# Reading a minibinder's interface with a Chryseobacterium KTSC domain

The binder covered a surface of aromatic and aliphatic side chains, fringed with polar and charged ones, running across the strands, helices and loops of a KTSC domain-containing protein from an unclassified Chryseobacterium.

Target sequence: MTYNLKNVKDLGNIKEVKFEIETYIDDVLSETNDETYLFYYNRSNQIEKIQHKGEKENILENLLPSAVESFKNFAGKLVNDTKINANKVS

Starting binder, 89 residues: SLRRYYEEVKEQIESLASQMIDIIENSNLSTSALLDKAEKKRGLAFLVIGIHFADVDPNYEEAKRYKKELRDLAEKLFREIFEKIRRRN

Computed backbone of the complex, before any changes:
């Protein structure tokens, strides 16, 4: 399975981030799903919380420190990099 | 190192699965609410794999092998979780 950054919609201090999730079984594409997350930034453009769209839970609170760090790095790249990686992560 | 990334993500996937088991065992949510939460945690597990490895060349052989092992683990753990919810034992 892979995920691809599909779309980022800038809503001010919130970025609506859509991913396309591809699932492969025996190297054959089996399933494609879209998942949308809300990235909330503070006034210093630092990520403050991330929610699955439609949920109130901050998913960063469900993550161990190493994953939080990688999510924060990704969220920071969305602010400054128009060439954010939309490629597969396989 | 890629071995460290693998270990960190493996631990995270196992943590997400354990969190879902705790929800099943300690909440009074309906079956459909539990299935919905499990689906979202499964999605988060796959997103962790992608984001943690985001700066690694996706065609690098070792990275492909680690990501496949992590995907297989996530699929296995969450398949077991969905079965647990549906059985309601």
């Amino acid at each position: 399975m892979t995920y691809n950054l599909k779309n980022v919609k800038d809503l001010g201090n919130i970025k609506e981030v859509k991913f396309e999730i591809e699932t492969y079984i025996d190297d054959v594409l089996s399933e494609t799903n879209d998942e949308t997350y809300l990235f909330y930034y503070n006034r210093s453009n630092q990520i403050e919380k991330i929610q699955h769209k439609g949920e109130k839970e901050n998913i960063l609170e469900n993550l161990l420190p190493s994953a939080v760090e990688s999510f924060k790095n990704f969220a920071g790249k969305l602010v400054n990099d128009t060439k954010i990686n939309a490629n597969k992560v396989s | 190192s890629l071995r460290r990334y693998y270990e960190e993500v493996k631990e995270q996937i196992e943590s997400l699965a354990s969190q879902m088991i705790d929800i099943i065992e300690n909440s009074n949510l309906s079956t459909s609410a539990l299935l919905d939460k499990a689906e979202k945690k499964r999605g988060l597990a796959f997103l962790v794999i992608g984001i943690h490895f985001a700066d690694v060349d996706p065609n690098y052989e070792e990275a492909k092998r680690y990501k496949k092992e992590l995907r297989d683990l996530a699929e296995k753990l969450f398949r077991e979780i969905f079965e647990k919810i549906r059985r309601r034992n």

The binder's second helix supplied much of the contact, with its first and third helices helping at the sides. All structures and binding effects here came from computation, not experiment. Each trial applied replacements to the template, meaning the best design up to that point.

## The second helix and the aromatic patch

Trial 1 combined R42S, G50D and I51H, and scored far below the template. Binder Ile51 had rested against target Ser70, Phe71 and Phe74, while Arg42 and Gly50 only grazed the target. A polar histidine may have suited those phenylalanines poorly, but the variant could not be placed reliably, so its contacts were unknown.

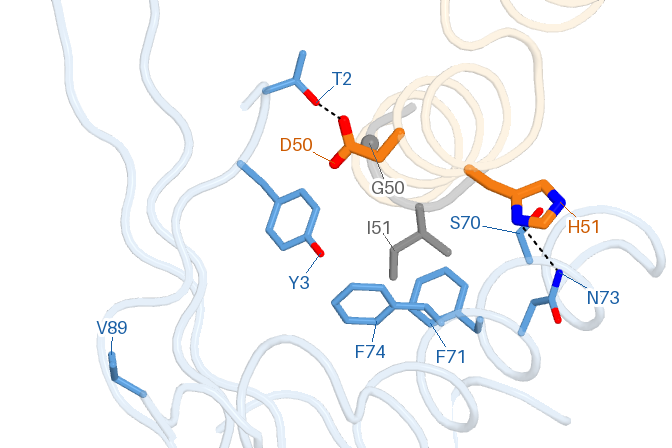
I51H and G50D near target Tyr3, Ser70, Phe71 and Phe74, with old side chains gray, new ones orange and target residues blue. Dashes in these pictures mark polar contacts in a single prediction; some don't hold up in repeat predictions, and the text doesn't count them.

In trial 2, L47P with F53L was predicted to destabilize the complex severely. Binder Leu47 had nestled among target Tyr3, Phe19, Tyr37 and Phe71; proline lost Phe19 and Tyr37. Its short reach and tendency to disrupt helices made it the likelier cause, since neither residue at binder position 53 engaged the target consistently.

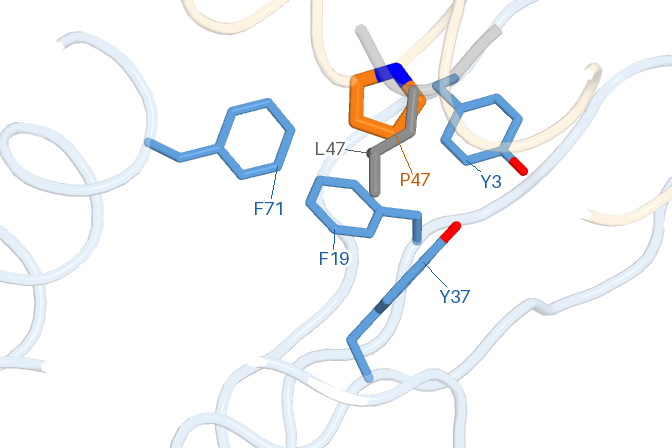
L47P with target Tyr3, Phe19, Tyr37 and Phe71.

## The flanking helices and the rim of the patch

Trial 3 introduced E8Y, K67R and R71H, and the modelled interaction got weaker. Binder Tyr8 still met target Ser66, His71 preserved the hydrogen bond to the target's Met1 backbone, and position 67 stayed unengaged. Elsewhere contacts were both gained and lost, leaving no clear explanation.

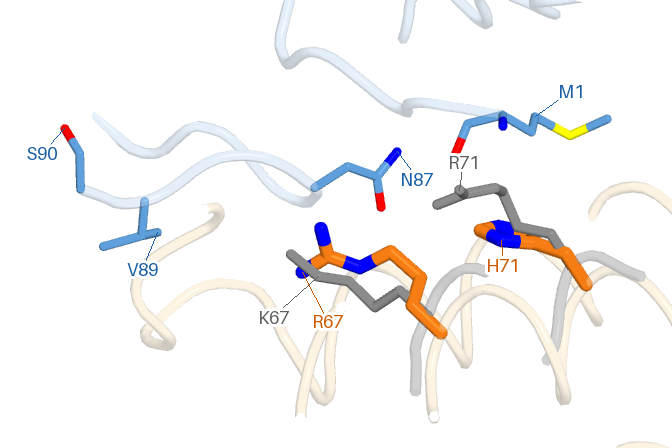
R71H and K67R near target Met1, Asn87, Val89 and Ser90.

V48A and K64W, in trial 4, scored level with the template. Alanine still reached target Phe71, as the binder's valine had, and position 64 made no lasting contact either way. A smaller nonpolar side chain apparently sufficed at 48.

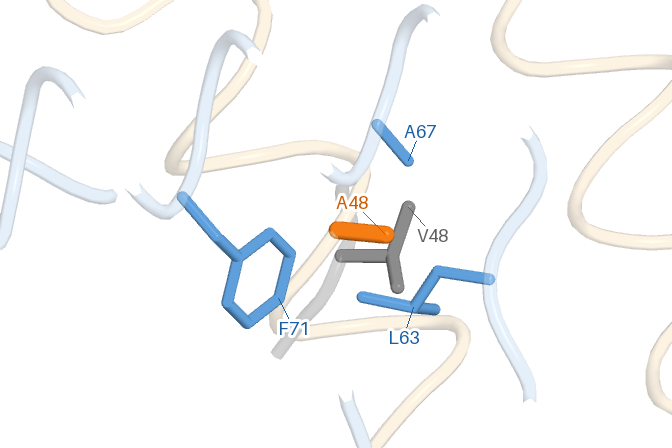
V48A beside target Leu63, Ala67 and Phe71.

Trial 5, Q12N with Q19M, left predicted binding essentially unchanged. The shorter binder Asn12 kept a hydrogen bond to the target's Leu64 backbone and added one to Ser66, but let go of Asn62, Leu63 and Ala67. Binder Met19 touched target Asn62 without glutamine's backbone hydrogen bond, suggesting that bond was dispensable.

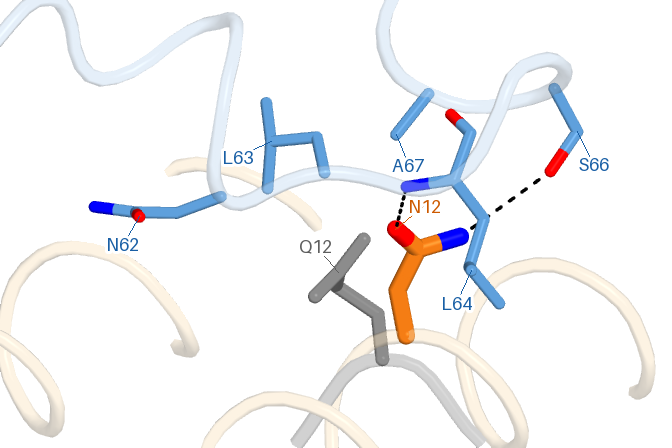
Q12N with target Asn62, Leu63, Leu64, Ser66 and Ala67.

The E11K and P58Q pair of trial 6 was computed to be roughly neutral. Binder Glu11 had leaned on target Leu64, which lysine only brushed, and Gln58 lost proline's faint contact with target Ser90. Neither contact seemed to matter much.

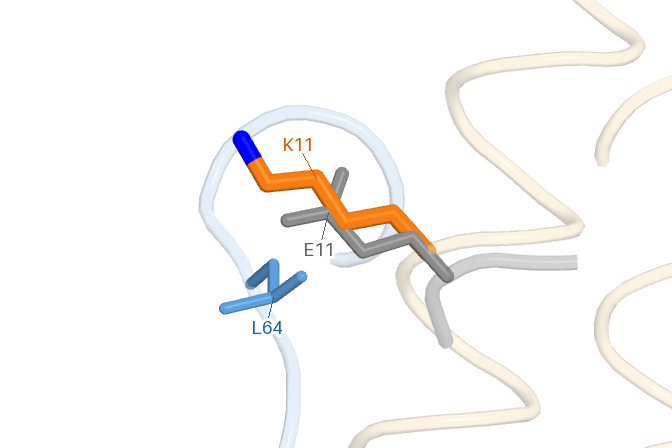
E11K next to target Leu64.

## The middle of the second helix

Trial 7 paired L47R with I51V, giving a design expected to be a weaker binder. Binder Arg47 retained target Phe19, Tyr37 and Phe71 but lost Tyr3, whereas Val51 kept isoleucine's partners. Placing a charge among aromatic rings was a plausible cost, though the smaller valine could have contributed.

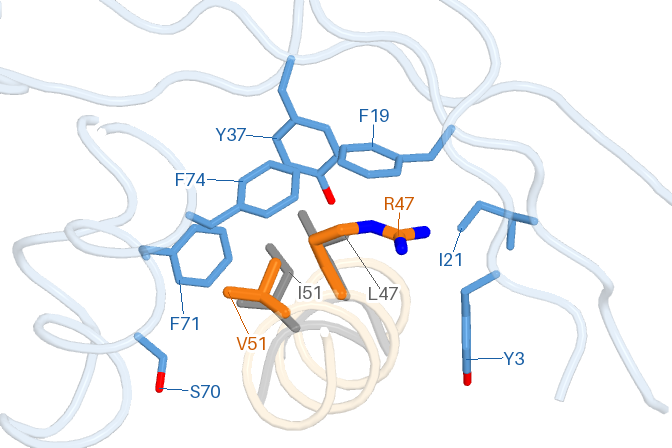
L47R and I51V among target Tyr3, Phe19, Tyr37, Phe71 and Phe74.

For trial 8, E11V, V48D and D55E were together computed to be unfavorable. Each binder position kept its target partner: Val11 met Leu64, Asp48 met Phe71, and Glu55 formed the salt bridge with Lys77. Since alanine had been tolerated at 48, the trouble may have been a carboxylate shedding water to sit against a phenyl ring.

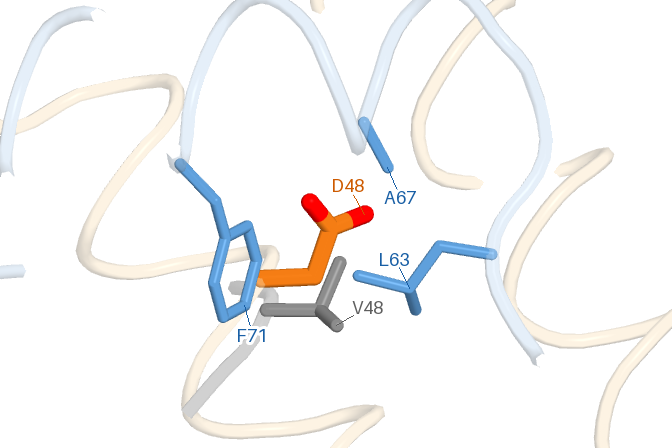
V48D facing target Leu63, Ala67 and Phe71.

## The strands and the loop beside the first helix

Trial 9 brought K40R and G43N, which were predicted to stabilize the complex. Binder Arg40 preserved lysine's contact with target His52 and salt bridge with Glu55. Gly43 had scarcely reached the strands, but asparagine lay against target Ile21 and hydrogen-bonded to Glu35, and binder Phe46 and Leu47 also picked up Ile21. Filling that space with an amide probably helped, although neither replacement was tried alone. Both entered the template.

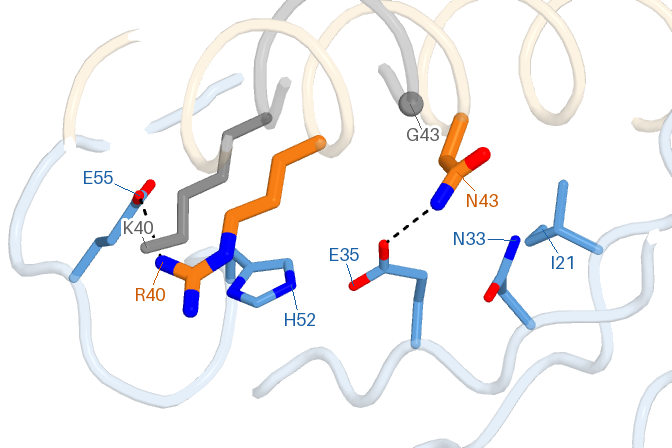
K40R and G43N with target Ile21, Glu35, His52 and Glu55.

With E11V, S15E and L16Y, trial 10 scored below the new template. Binder Val11 kept target Leu64, Glu15 lost serine's contact with it, and Tyr16 pressed more closely on Leu63. Binder Gln12 and Leu44 lost target Ala67 and Phe71 respectively, so the altered first helix may have shifted the fit.

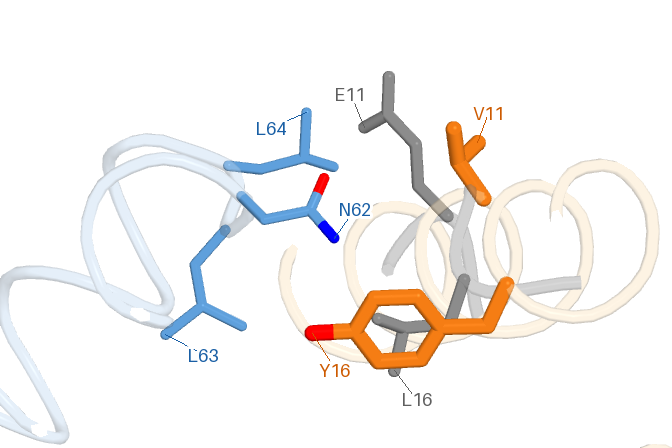
L16Y and E11V along target Asn62, Leu63 and Leu64.

The modelled interaction got much weaker in trial 11, with Q12L and F46Q. Binder Leu12 touched only target Leu63, losing Ala67 and Leu64, whose backbone its side chain could not hydrogen-bond. Binder Gln46 kept target Ile21 but lost Thr23 and a backbone hydrogen bond to Thr2. Removing an amide from a polar site and putting one against a nonpolar side chain could both have hurt.

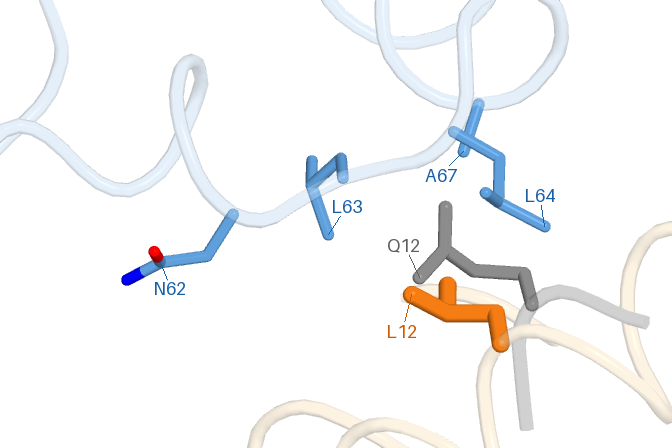
Q12L beside target Asn62, Leu63, Leu64 and Ala67.

E8Q and L47K, in trial 12, were computed to be strongly unfavorable. Binder Gln8 still touched target Ser66. Lys47 gained a salt bridge with target Glu35 and a hydrogen bond to Tyr37, but gave up leucine's contacts with Ile21 and Phe71. The polar gains apparently could not repay the lost hydrophobic packing.

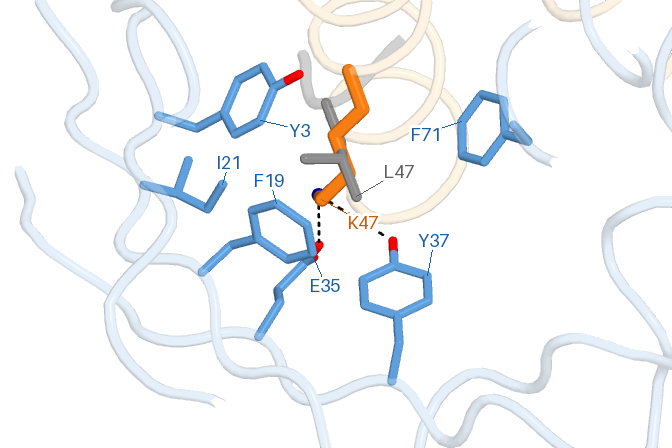
L47K amid target Tyr3, Phe19, Ile21, Glu35, Tyr37 and Phe71.

Trial 13 made R40Q, F46L and I49N, and the result was expected to be a stronger binder. Binder Gln40 stayed against target His52, trading the Glu55 salt bridge for a hydrogen bond. Leu46 kept target Ile21 while losing Thr2 and Thr23, and Asn49 lost Thr2 and merely skimmed Met1. Meanwhile binder Glu75 settled against target Thr23 and Tyr24, so a closer third helix may have outweighed those losses. The three replacements were carried forward together.

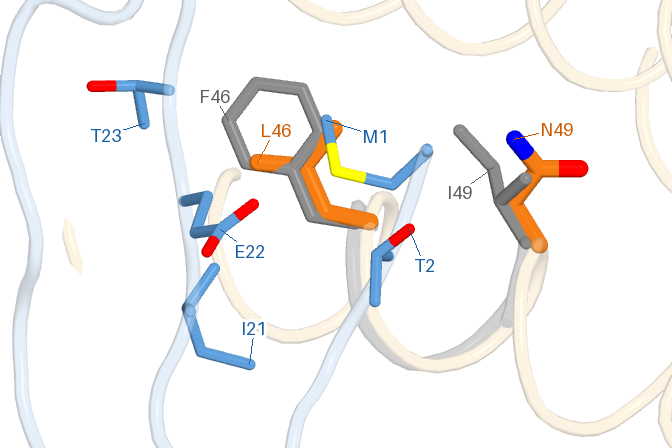
F46L and I49N near target Met1, Thr2, Ile21 and Thr23.

## The aromatic patch and its acidic neighbors

In trial 14, L47E, G50D and E75S were predicted to destabilize the complex. Binder Glu47 held target Phe19 and Ile21 but lost Tyr3, Tyr37 and Phe71, while Asp50 moved against Tyr3. Binder Ser75 hardly reached target Tyr24, losing glutamate's hydrogen bond to that backbone and its contact with Thr23. Both added charge at the aromatic patch and a looser third helix were plausible causes.

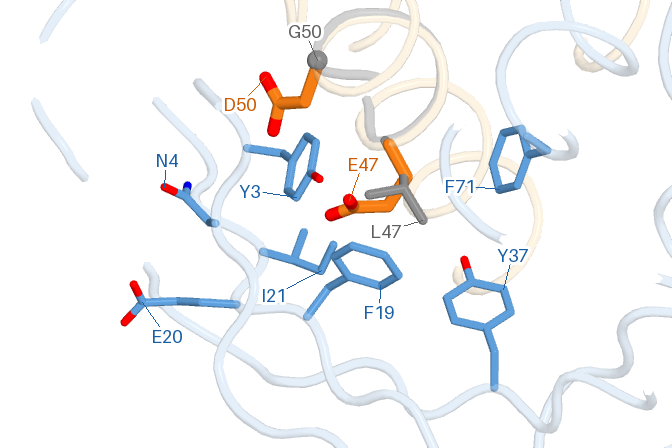
L47E and G50D with target Tyr3, Phe19, Ile21, Tyr37 and Phe71.

The L16V, Q40N and K67M variant of trial 15 scored below the template. Binder Asn40 still touched target His52 and hydrogen-bonded to Glu55, and positions 16 and 67 remained marginal. Binder Leu44 lost target Phe71, but the replaced residues' own contacts did not explain the drop.

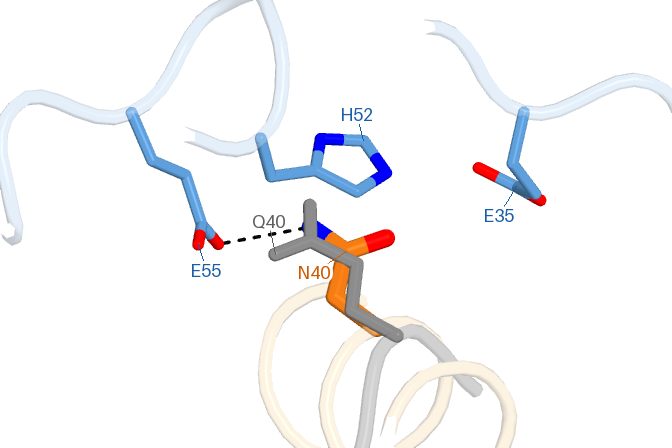
Q40N with target Glu35, His52 and Glu55.

Trial 16 combined E39K and K68I, and the modelled interaction held steady. Binder Lys39 turned a likely repulsion from target Glu31 into a salt bridge and hydrogen-bonded to Asn33, while Ile68 lost lysine's salt bridge with target Asp27. The effects may have cancelled, or both may have been small. The template was retained.

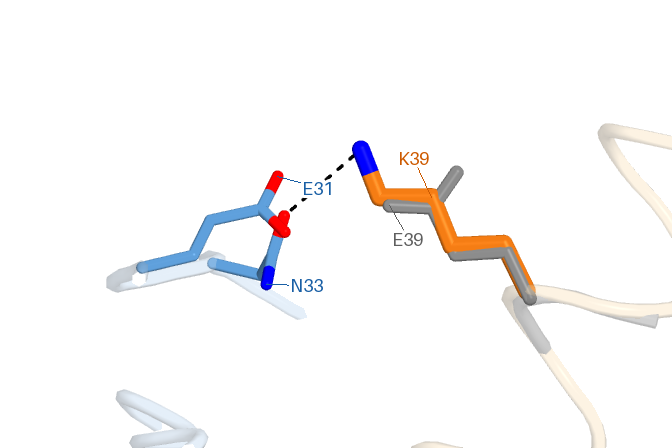
E39K beside target Glu31 and Asn33.

## The whole interface

The best design came from trial 13. It carried K40Q, G43N, F46L and I49N relative to the start, scored above it, and had a confidently predicted interface.

Final sequence: SLRRYYEEVKEQIESLASQMIDIIENSNLSTSALLDKAEQKRNLALLVNGIHFADVDPNYEEAKRYKKELRDLAEKLFREIFEKIRRRN

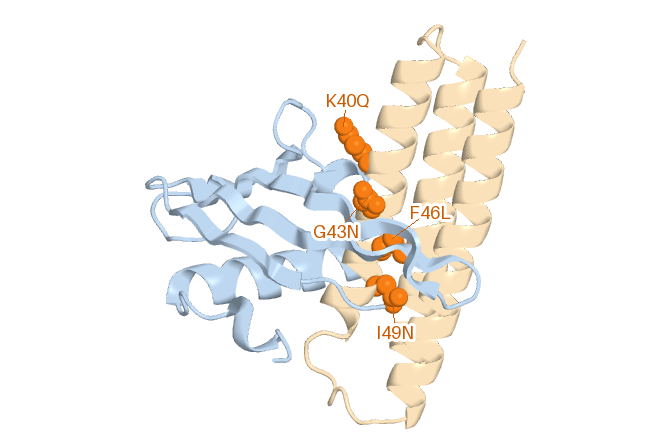
The final complex, with the target pale blue, the binder pale orange and side chains differing from the start as orange spheres.

Because replacements always came in groups, the preferences at single positions remained inferences. The predictions favored a nonpolar center on the binder's second helix: Leu47 among target Tyr3, Phe19, Ile21, Tyr37 and Phe71, Ile51 against Phe71 and Phe74, Leu44 against Ile59, Leu63 and Phe71, and a small nonpolar residue at 48. Leucine served at 46, beside target Ile21.

Around that center they favored hydrogen-bonding side chains: binder Asn43 for target Glu35, Gln40 for Glu55, an amide at 12 for the Leu64 backbone, and Glu75 for the Tyr24 backbone. Binder His52 and Asp55 also paired with target Ser70 and Lys77 in the best design.

The predictions argued against proline or a charge at binder position 47, aspartate at 48 or 50, and histidine at 51. A new salt bridge was no guarantee of better predicted binding, particularly when it cost contact with the target's aromatic patch.